How can a small protein cover a greasy patch while also satisfying the charged and polar groups around it? This site, on a nitroreductase family deazaflavin-dependent oxidoreductase from the Terrabacteria group, sets a methionine-rich helix beside arginines, lysines and loops with exposed backbone.

The target sequence: MSFDTPNGTHGAHQPRASGPLGRLMTTMMVNRTRRKRGELMGGLLVLTTIGARSGAERSTPVRGFARPDGTWVVVASAGGGARNPAWYHNLAAHPDEVRVEAAGRVVPVTARQLHGAARDEAWAAVTAAADRFAAYQTKTDRELPVIQLSPRAV

The starting 67-residue minibinder: LSKKYKFSKSMPLSAKEAIVYALEMFEYHDIIPDKETISSAIKMVAKHYGASEEDVFKAYLEAMKNL

Predicted structure:
């Protein structure tokens, strides 16, 4: 229900993503994801959130996992780093001010962190589809947050 | 050539370090880059650091051996 995962004490190396080159890389990847509709790089989508501190829109590429019920799952893995990615905190602050761009469409969504049995089921599906997420989990003591993105009425 | 050595604490120190950083950014975003994405990253790094694309590509290949 709540976004309550603390940062871990160790994990994979995490680049300083907010620096100038990091922003250029993120922008390049967002643009490529939009152009390719996410298909060429394993089901990427563009996640647009509201910055928790700034209040500005922030767009980032993220691996998305479509579910049979029309929702998506995303994992706040940061490549197995110890710290949650910035967009996890943005979702925590503004869970109803989120958009997904997938397959050329922009879908308003509500974000919810999954817990318990719901998390376990989603995590099993994620790792079955992309086993590198299991490897990410081995790199850190942070339980990687699993987030459901549910379409909402406009 | 001096422009490819512009350094700050928030910027990688060289084109070689910058292409390694780009690979780390792909991992951070959970991306497995395709050839075209790698090429775009090489071009971007070469342009920003004033290095040839060929030299950045060589640095990329070296980095892949260690990542």

All structures and outcomes here are computed, not measured, with each effect drawn from comparing predicted interfaces. Every candidate makes swaps in the working design, the best binder so far, and is judged against it.

## Candidate 1

Would Phe26Tyr with Ser40Asn strengthen the binder's grip? No, predicted binding stays roughly where it was, so the starting design is kept. Tyr26 holds target Met29 but loses Met25 and Met28, and Asn40 also leaves target Met28. New contacts elsewhere may compensate.

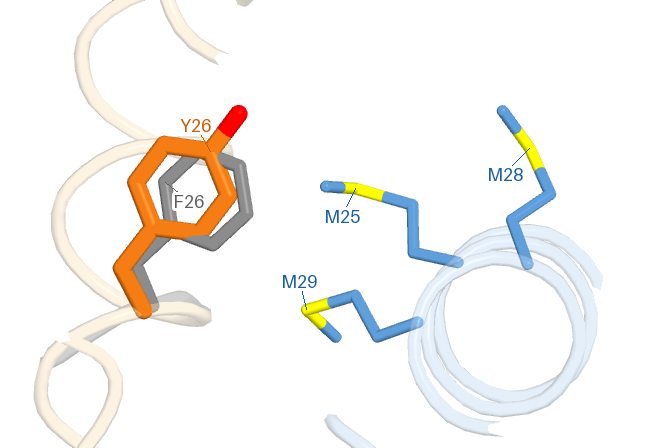
Phe26Tyr beside target Met25, Met28 and Met29, with the old side chain gray, the new one orange and target residues blue. The close-ups each come from a single predicted structure, whose polar contacts are dashed; some don't hold up in repeat predictions, and the text doesn't count them.

## Candidate 2

Should Glu27Met, Asp30Glu and Ile32His count as a gain in binding? No, the predicted loss is large, and the binder cannot be placed reliably. Asp30 normally hydrogen-bonds to target Ser77 and the Gly79 backbone. Glutamate may be too long there, though the other swaps could also be responsible.

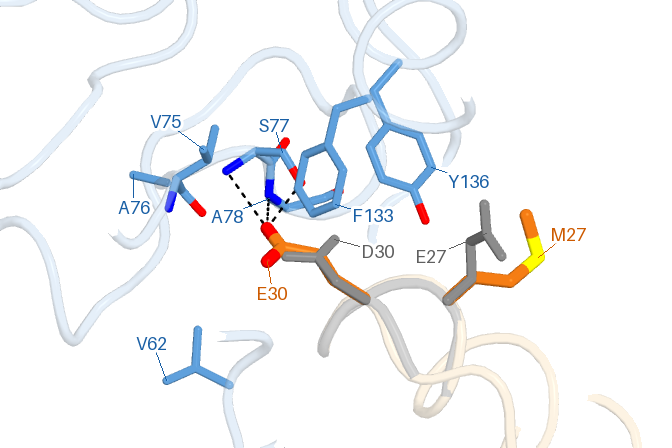
Asp30Glu and Glu27Met near target Ser77, Phe133 and Tyr136.

## Candidate 3

If you order Tyr28Met with Ala41Gln, should you expect better or worse binding? Far worse, by prediction. Met28 keeps target Pro15 and Ala78 but loses Ala17. Gln41 presses on target Met25 and Met28, possibly an awkward setting for a polar amide.

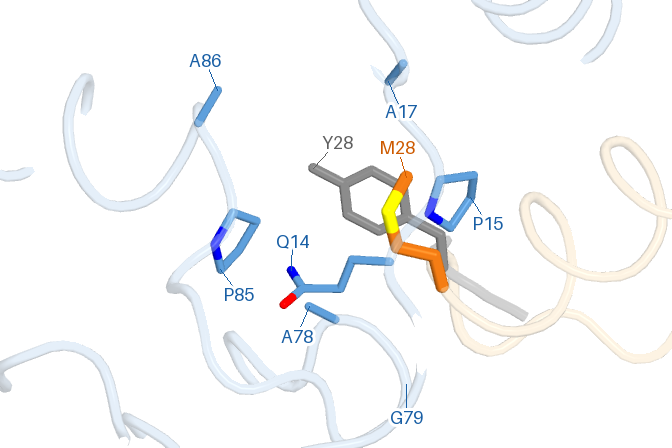
Tyr28Met among target Pro15, Ala17 and Ala78.

## Candidate 4

Are Tyr21Phe, Asp34Pro and Met44Arg expected to enhance or reduce affinity? They are expected to reduce it greatly. Without a hydroxyl, Phe21 loses the hydrogen bonds to the target's Arg16 and Gly22 backbone. Pro34 gives up the salt bridge to target Arg32, and Arg44 leaves target Leu24 and Met25.

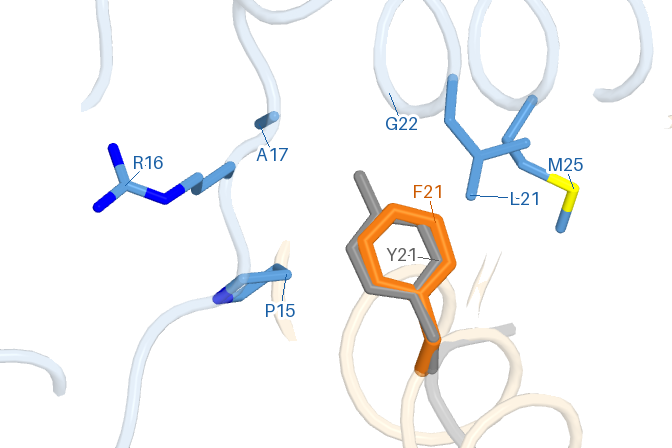
Tyr21Phe beside target Pro15, Arg16 and Gly22.

## Candidate 5

Would Glu24Arg, Tyr28Lys and Asp30Met tighten the hold? No, the modelled grip weakens sharply, leaving no dependable arrangement. The original acids hydrogen-bond to target His13 and Ser77, and the tyrosine rests on target Pro15. The replacements probably suit those partners poorly.

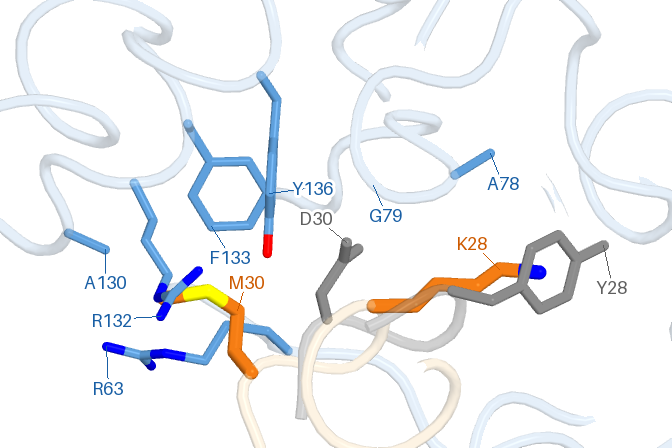
Asp30Met and Tyr28Lys near target Ala78, Arg132 and Phe133.

## Candidate 6

Is Ala18Asn with Glu27Gln a gain-of-binding variant? No, it loses predicted binding. Position 18 only grazes target Leu21 either way. Gln27 trades contact with target Tyr136 for a hydrogen bond to the Gly79 backbone, while binder Asp30 loses target Ser77, perhaps a poor exchange.

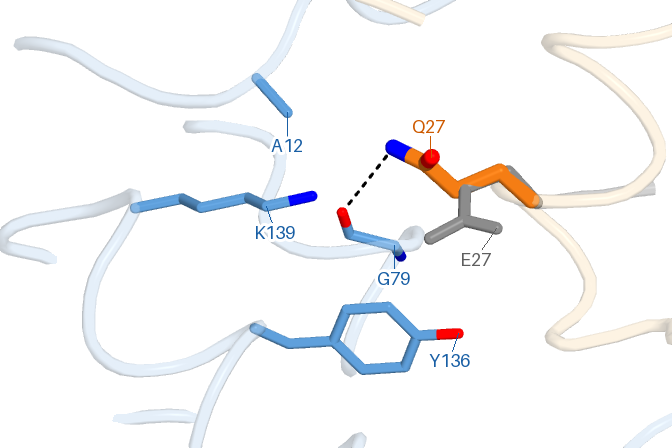
Glu27Gln near target Gly79, Tyr136 and Lys139.

## Candidate 7

Does a binder carrying Met25Gln, Glu27Trp and Ile32Gln bind better or worse? Much worse, in a prediction that leaves its position uncertain. Binder Met25 ordinarily nestles among target Pro15, Ala17, Gly22 and Met25, a largely nonpolar niche that may disfavor glutamine.

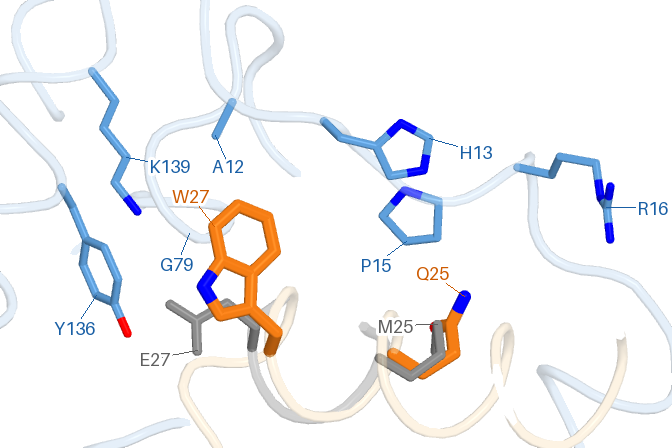
Met25Gln and Glu27Trp near target His13, Pro15 and Tyr136.

## Candidate 8

Should Glu27Leu, Tyr28Leu and Asp34Tyr raise or lower affinity? A steep fall is expected, with no trustworthy placement. The swaps remove the ring lying against target Pro15 and the charge paired with target Arg32, and hydrophobic replacements apparently do not make up for them.

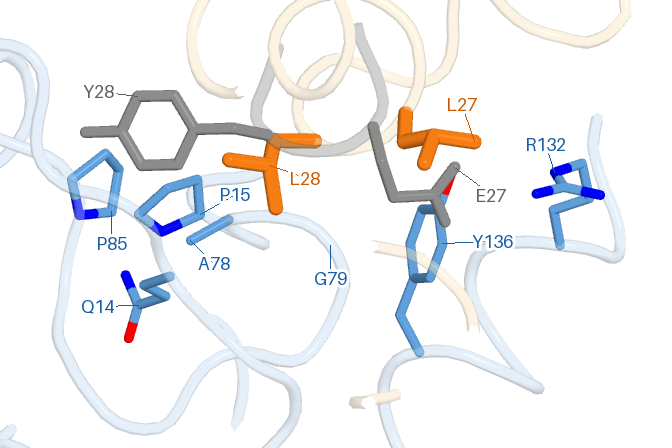
Tyr28Leu and Glu27Leu near target Pro15, Ala78 and Tyr136.

## Candidate 9

Would Glu36Asp with Thr37Asn strengthen the grip? No, the computed grip weakens. Asn37 still hydrogen-bonds to target Arg32, but Asp36 loses the salt bridges to target Arg32 and Lys36. Since the charge is unchanged, the shorter side chain probably lacks the reach.

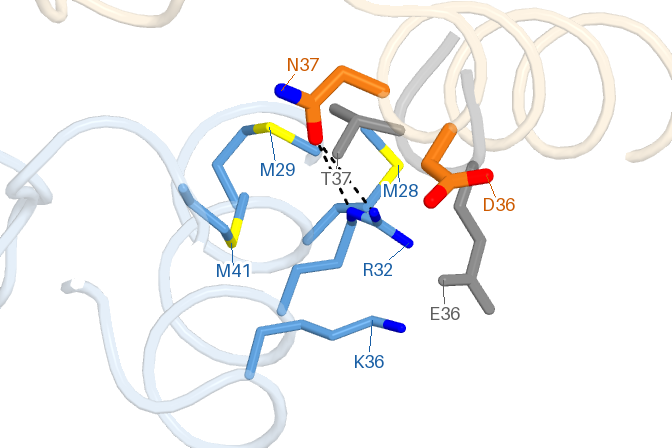
Thr37Asn and Glu36Asp beside target Arg32 and Lys36.

## Candidate 10

Should Lys9Glu with Tyr49Phe be considered a gain? No, predicted binding falls. Glancing contacts with target Arg16 and Leu21 disappear, as does binder Asp30's hydrogen bond to target Gly79. These small changes do not clearly explain the loss.

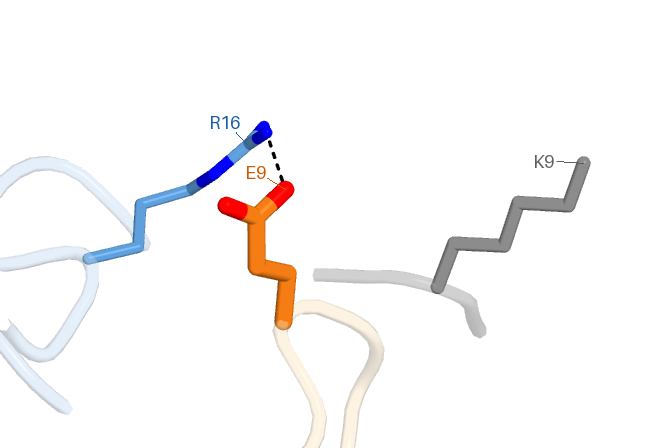
Lys9Glu near target Arg16, with the old binder laid onto the new pose.

## Candidate 11

Suppose you order Met25His, Tyr28Met and Glu36Lys together: does binding improve or drop? It is predicted to drop. His25 gains a hydrogen bond to target Thr26 but leaves Pro15 and Ala17, which binder Met28 still touches. Lys36 reverses a charge and forfeits the salt bridges to target Arg32 and Lys36.

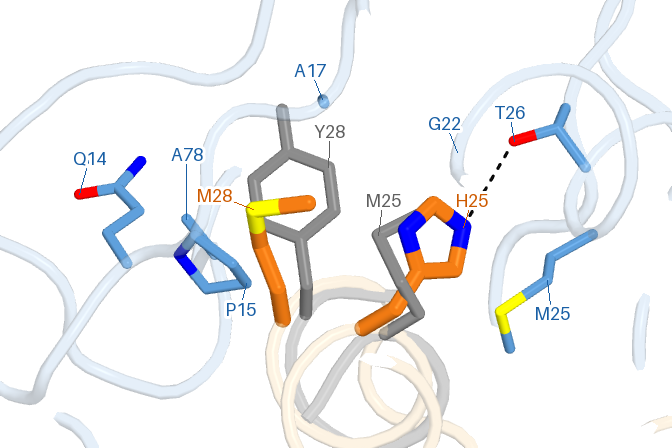
Tyr28Met and Met25His among target Pro15, Ala17 and Thr26.

## Candidate 12

Are Lys9Ile, Ala22Pro and Phe26Leu affinity-enhancing or affinity-reducing? They are expected to be reducing. Ile9 makes no lasting contact, and Leu26 keeps only Met29 among its target methionines. Pro22 adds contacts with target Gly22 and Thr26, but the binder shifts, possibly because proline strains its helix.

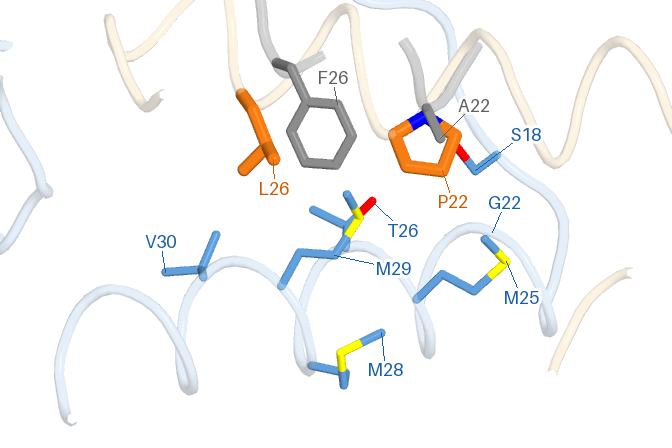
Ala22Pro and Phe26Leu against target Gly22, Met25, Thr26 and Met29.

## Candidate 13

Would Asp30Leu, Ile32Ala and Glu36Arg give a firmer hold? No, predicted binding is far weaker, with no convincing fit. Leucine cannot reproduce aspartate's hydrogen bond to target Ser77, alanine offers target Arg132 less surface, and arginine would probably repel target Arg32.

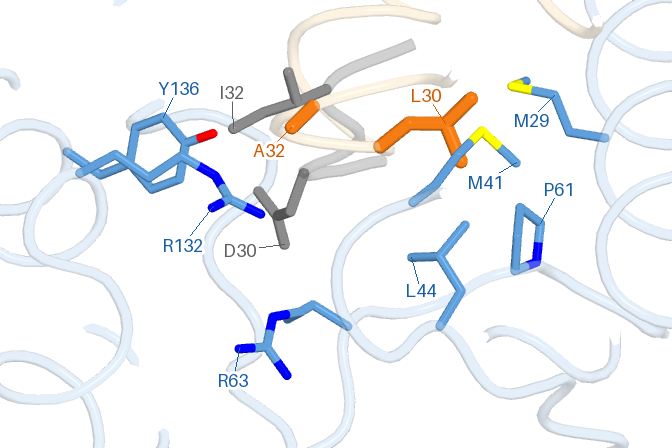
Asp30Leu and Ile32Ala near target Arg63, Arg132 and Tyr136, with the variant laid onto the earlier design's pose.

## Candidate 14

Is Met25Phe with Met44Ile a gain-of-binding variant? Yes, it gains predicted binding and becomes the working design. Phe25 keeps target Met25 and exchanges Pro15, Ala17 and Gly22 for Thr26 and Met29. Ile44 keeps target Leu24 and trades Met25 for Met28. Both remain hydrophobic, which plausibly suits this helix, but neither can be credited alone.

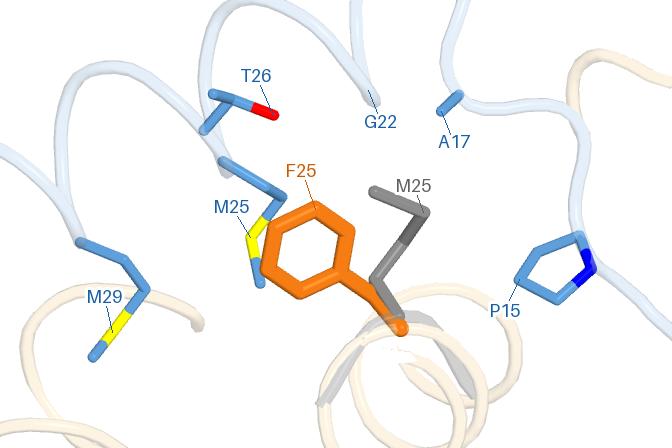
Met25Phe among target Pro15, Met25, Thr26 and Met29.

## Candidate 15

If you order Val20Thr, Phe25Met and Thr37Asp, do you get better or worse binding? Better, by prediction, and this becomes the working design, with Ile44 retained. Asp37 forms salt bridges with target Arg32 and Lys36, where threonine offers Arg32 only packing and a hydrogen bond. The restored methionine regains target Pro15, Ala17 and Gly22, while position 20 stays out of contact. Charge pairing is a plausible cause, though it is not isolated.

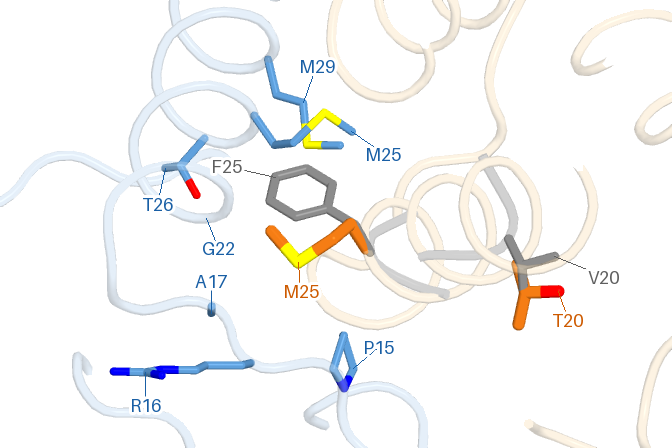
Phe25Met and Val20Thr, with target Pro15, Ala17, Gly22 and Met25.

## Candidate 16

Are Ala22Asn, Phe26Tyr and Ser40Asn expected to raise or lower affinity? The expectation is much lower affinity. Asn22 meets target Met25, Tyr26 keeps target Met29, and Asn40 leaves target Met28. The last two swaps are neutral together in candidate 1, so suspicion falls on the amide at 22, although the working design has since changed.

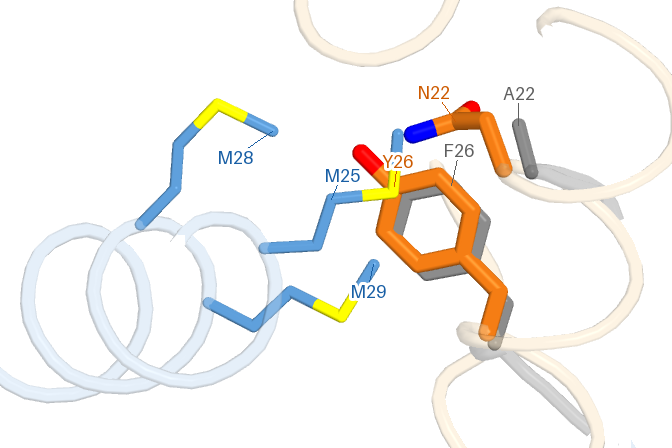
Phe26Tyr and Ala22Asn beside target Met25, Met28 and Met29.

## Candidate 17

Would Tyr21Arg with Glu36Asp strengthen the grip? No, it weakens the modelled grip. Arg21 touches target His13, giving up tyrosine's packing and its hydrogen bonds to the target's Arg16 and Gly22 backbone. Asp36 again loses the salt bridge to target Arg32.

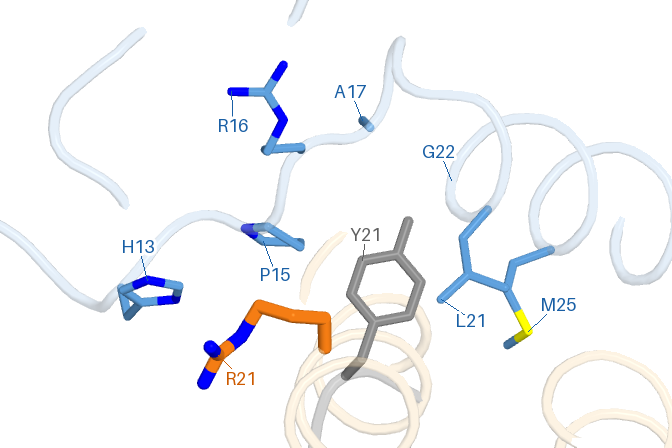
Tyr21Arg near target His13, Arg16 and Gly22.

## Candidate 18

Should Glu24Tyr, Phe26Val and Glu27Trp count as a gain? No, predicted binding falls heavily, and the binder's placement is unresolved. Bulky rings replace acids that engage target His13 and Lys139, while valine may be too small to reach target Met29.

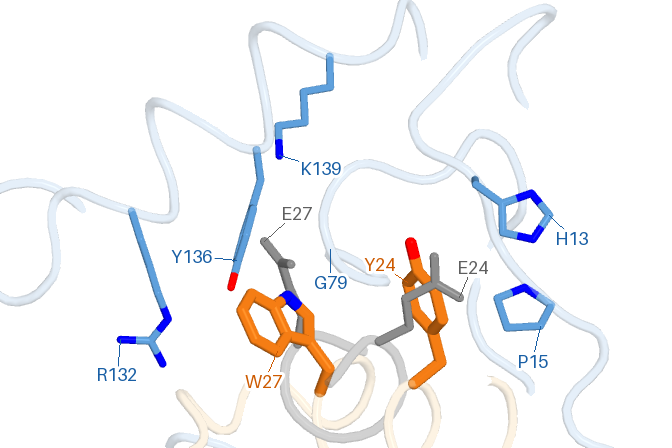
Glu24Tyr and Glu27Trp near target His13, Tyr136 and Lys139.

## Candidate 19

Would ordering Glu24Leu with Glu27Gln get you a better or worse binder? One predicted to be far worse. Leu24 still touches target His13 and Pro15 but loses the hydrogen bond to His13. Gln27 again bonds to target Gly79, leaving Tyr136 and the Lys139 salt bridge. Similar size seems a poor substitute for these carboxylates.

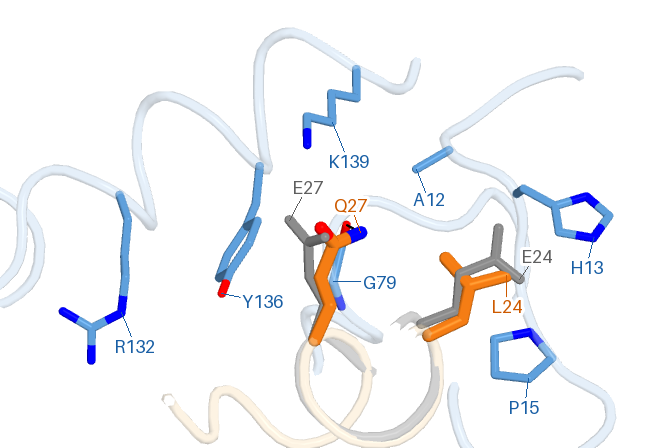
Glu27Gln and Glu24Leu near target His13, Gly79 and Lys139.

## What the target wants

The best design overall is candidate 15, which carries Val20Thr, Thr37Asp and Met44Ile and is predicted to bind far better than the start.

Its sequence: LSKKYKFSKSMPLSAKEAITYALEMFEYHDIIPDKEDISSAIKIVAKHYGASEEDVFKAYLEAMKNL

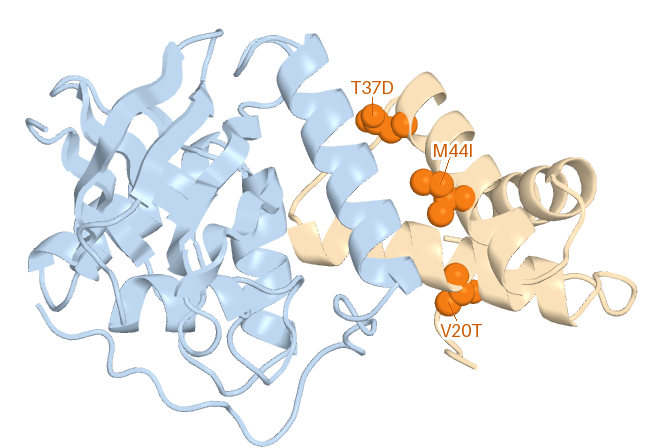
The final complex, with the target pale blue, the binder pale orange, and the Val20Thr, Thr37Asp and Met44Ile side chains as orange spheres.

Because the swaps come in groups, lessons about single positions are inferences. The predictions favor a hydrophobic center, with binder Met25, Phe26, Ile31 and Ile44 covering the target's methionine-rich helix. Phenylalanine also appears acceptable at binder position 25. Alongside, they favor tyrosines at binder positions 21 and 28, whose rings lie against target Pro15, with Tyr21 also hydrogen-bonding to the target backbone.

Around that center, the predictions favor acids: binder Glu24 for target His13, Glu27 for target Lys139, Asp30 for target Ser77, and Asp34, Glu36 and Asp37 for the target's Arg32 and Lys36 patch. Length seems to matter as well as charge, since both candidates with aspartate at 36 lose predicted binding.

The predictions argue against neutralizing or reversing those acids, replacing either of those tyrosines, putting proline into the binder's first helix, or placing polar side chains at binder positions 22, 25 and 41, where they face the target's methionines.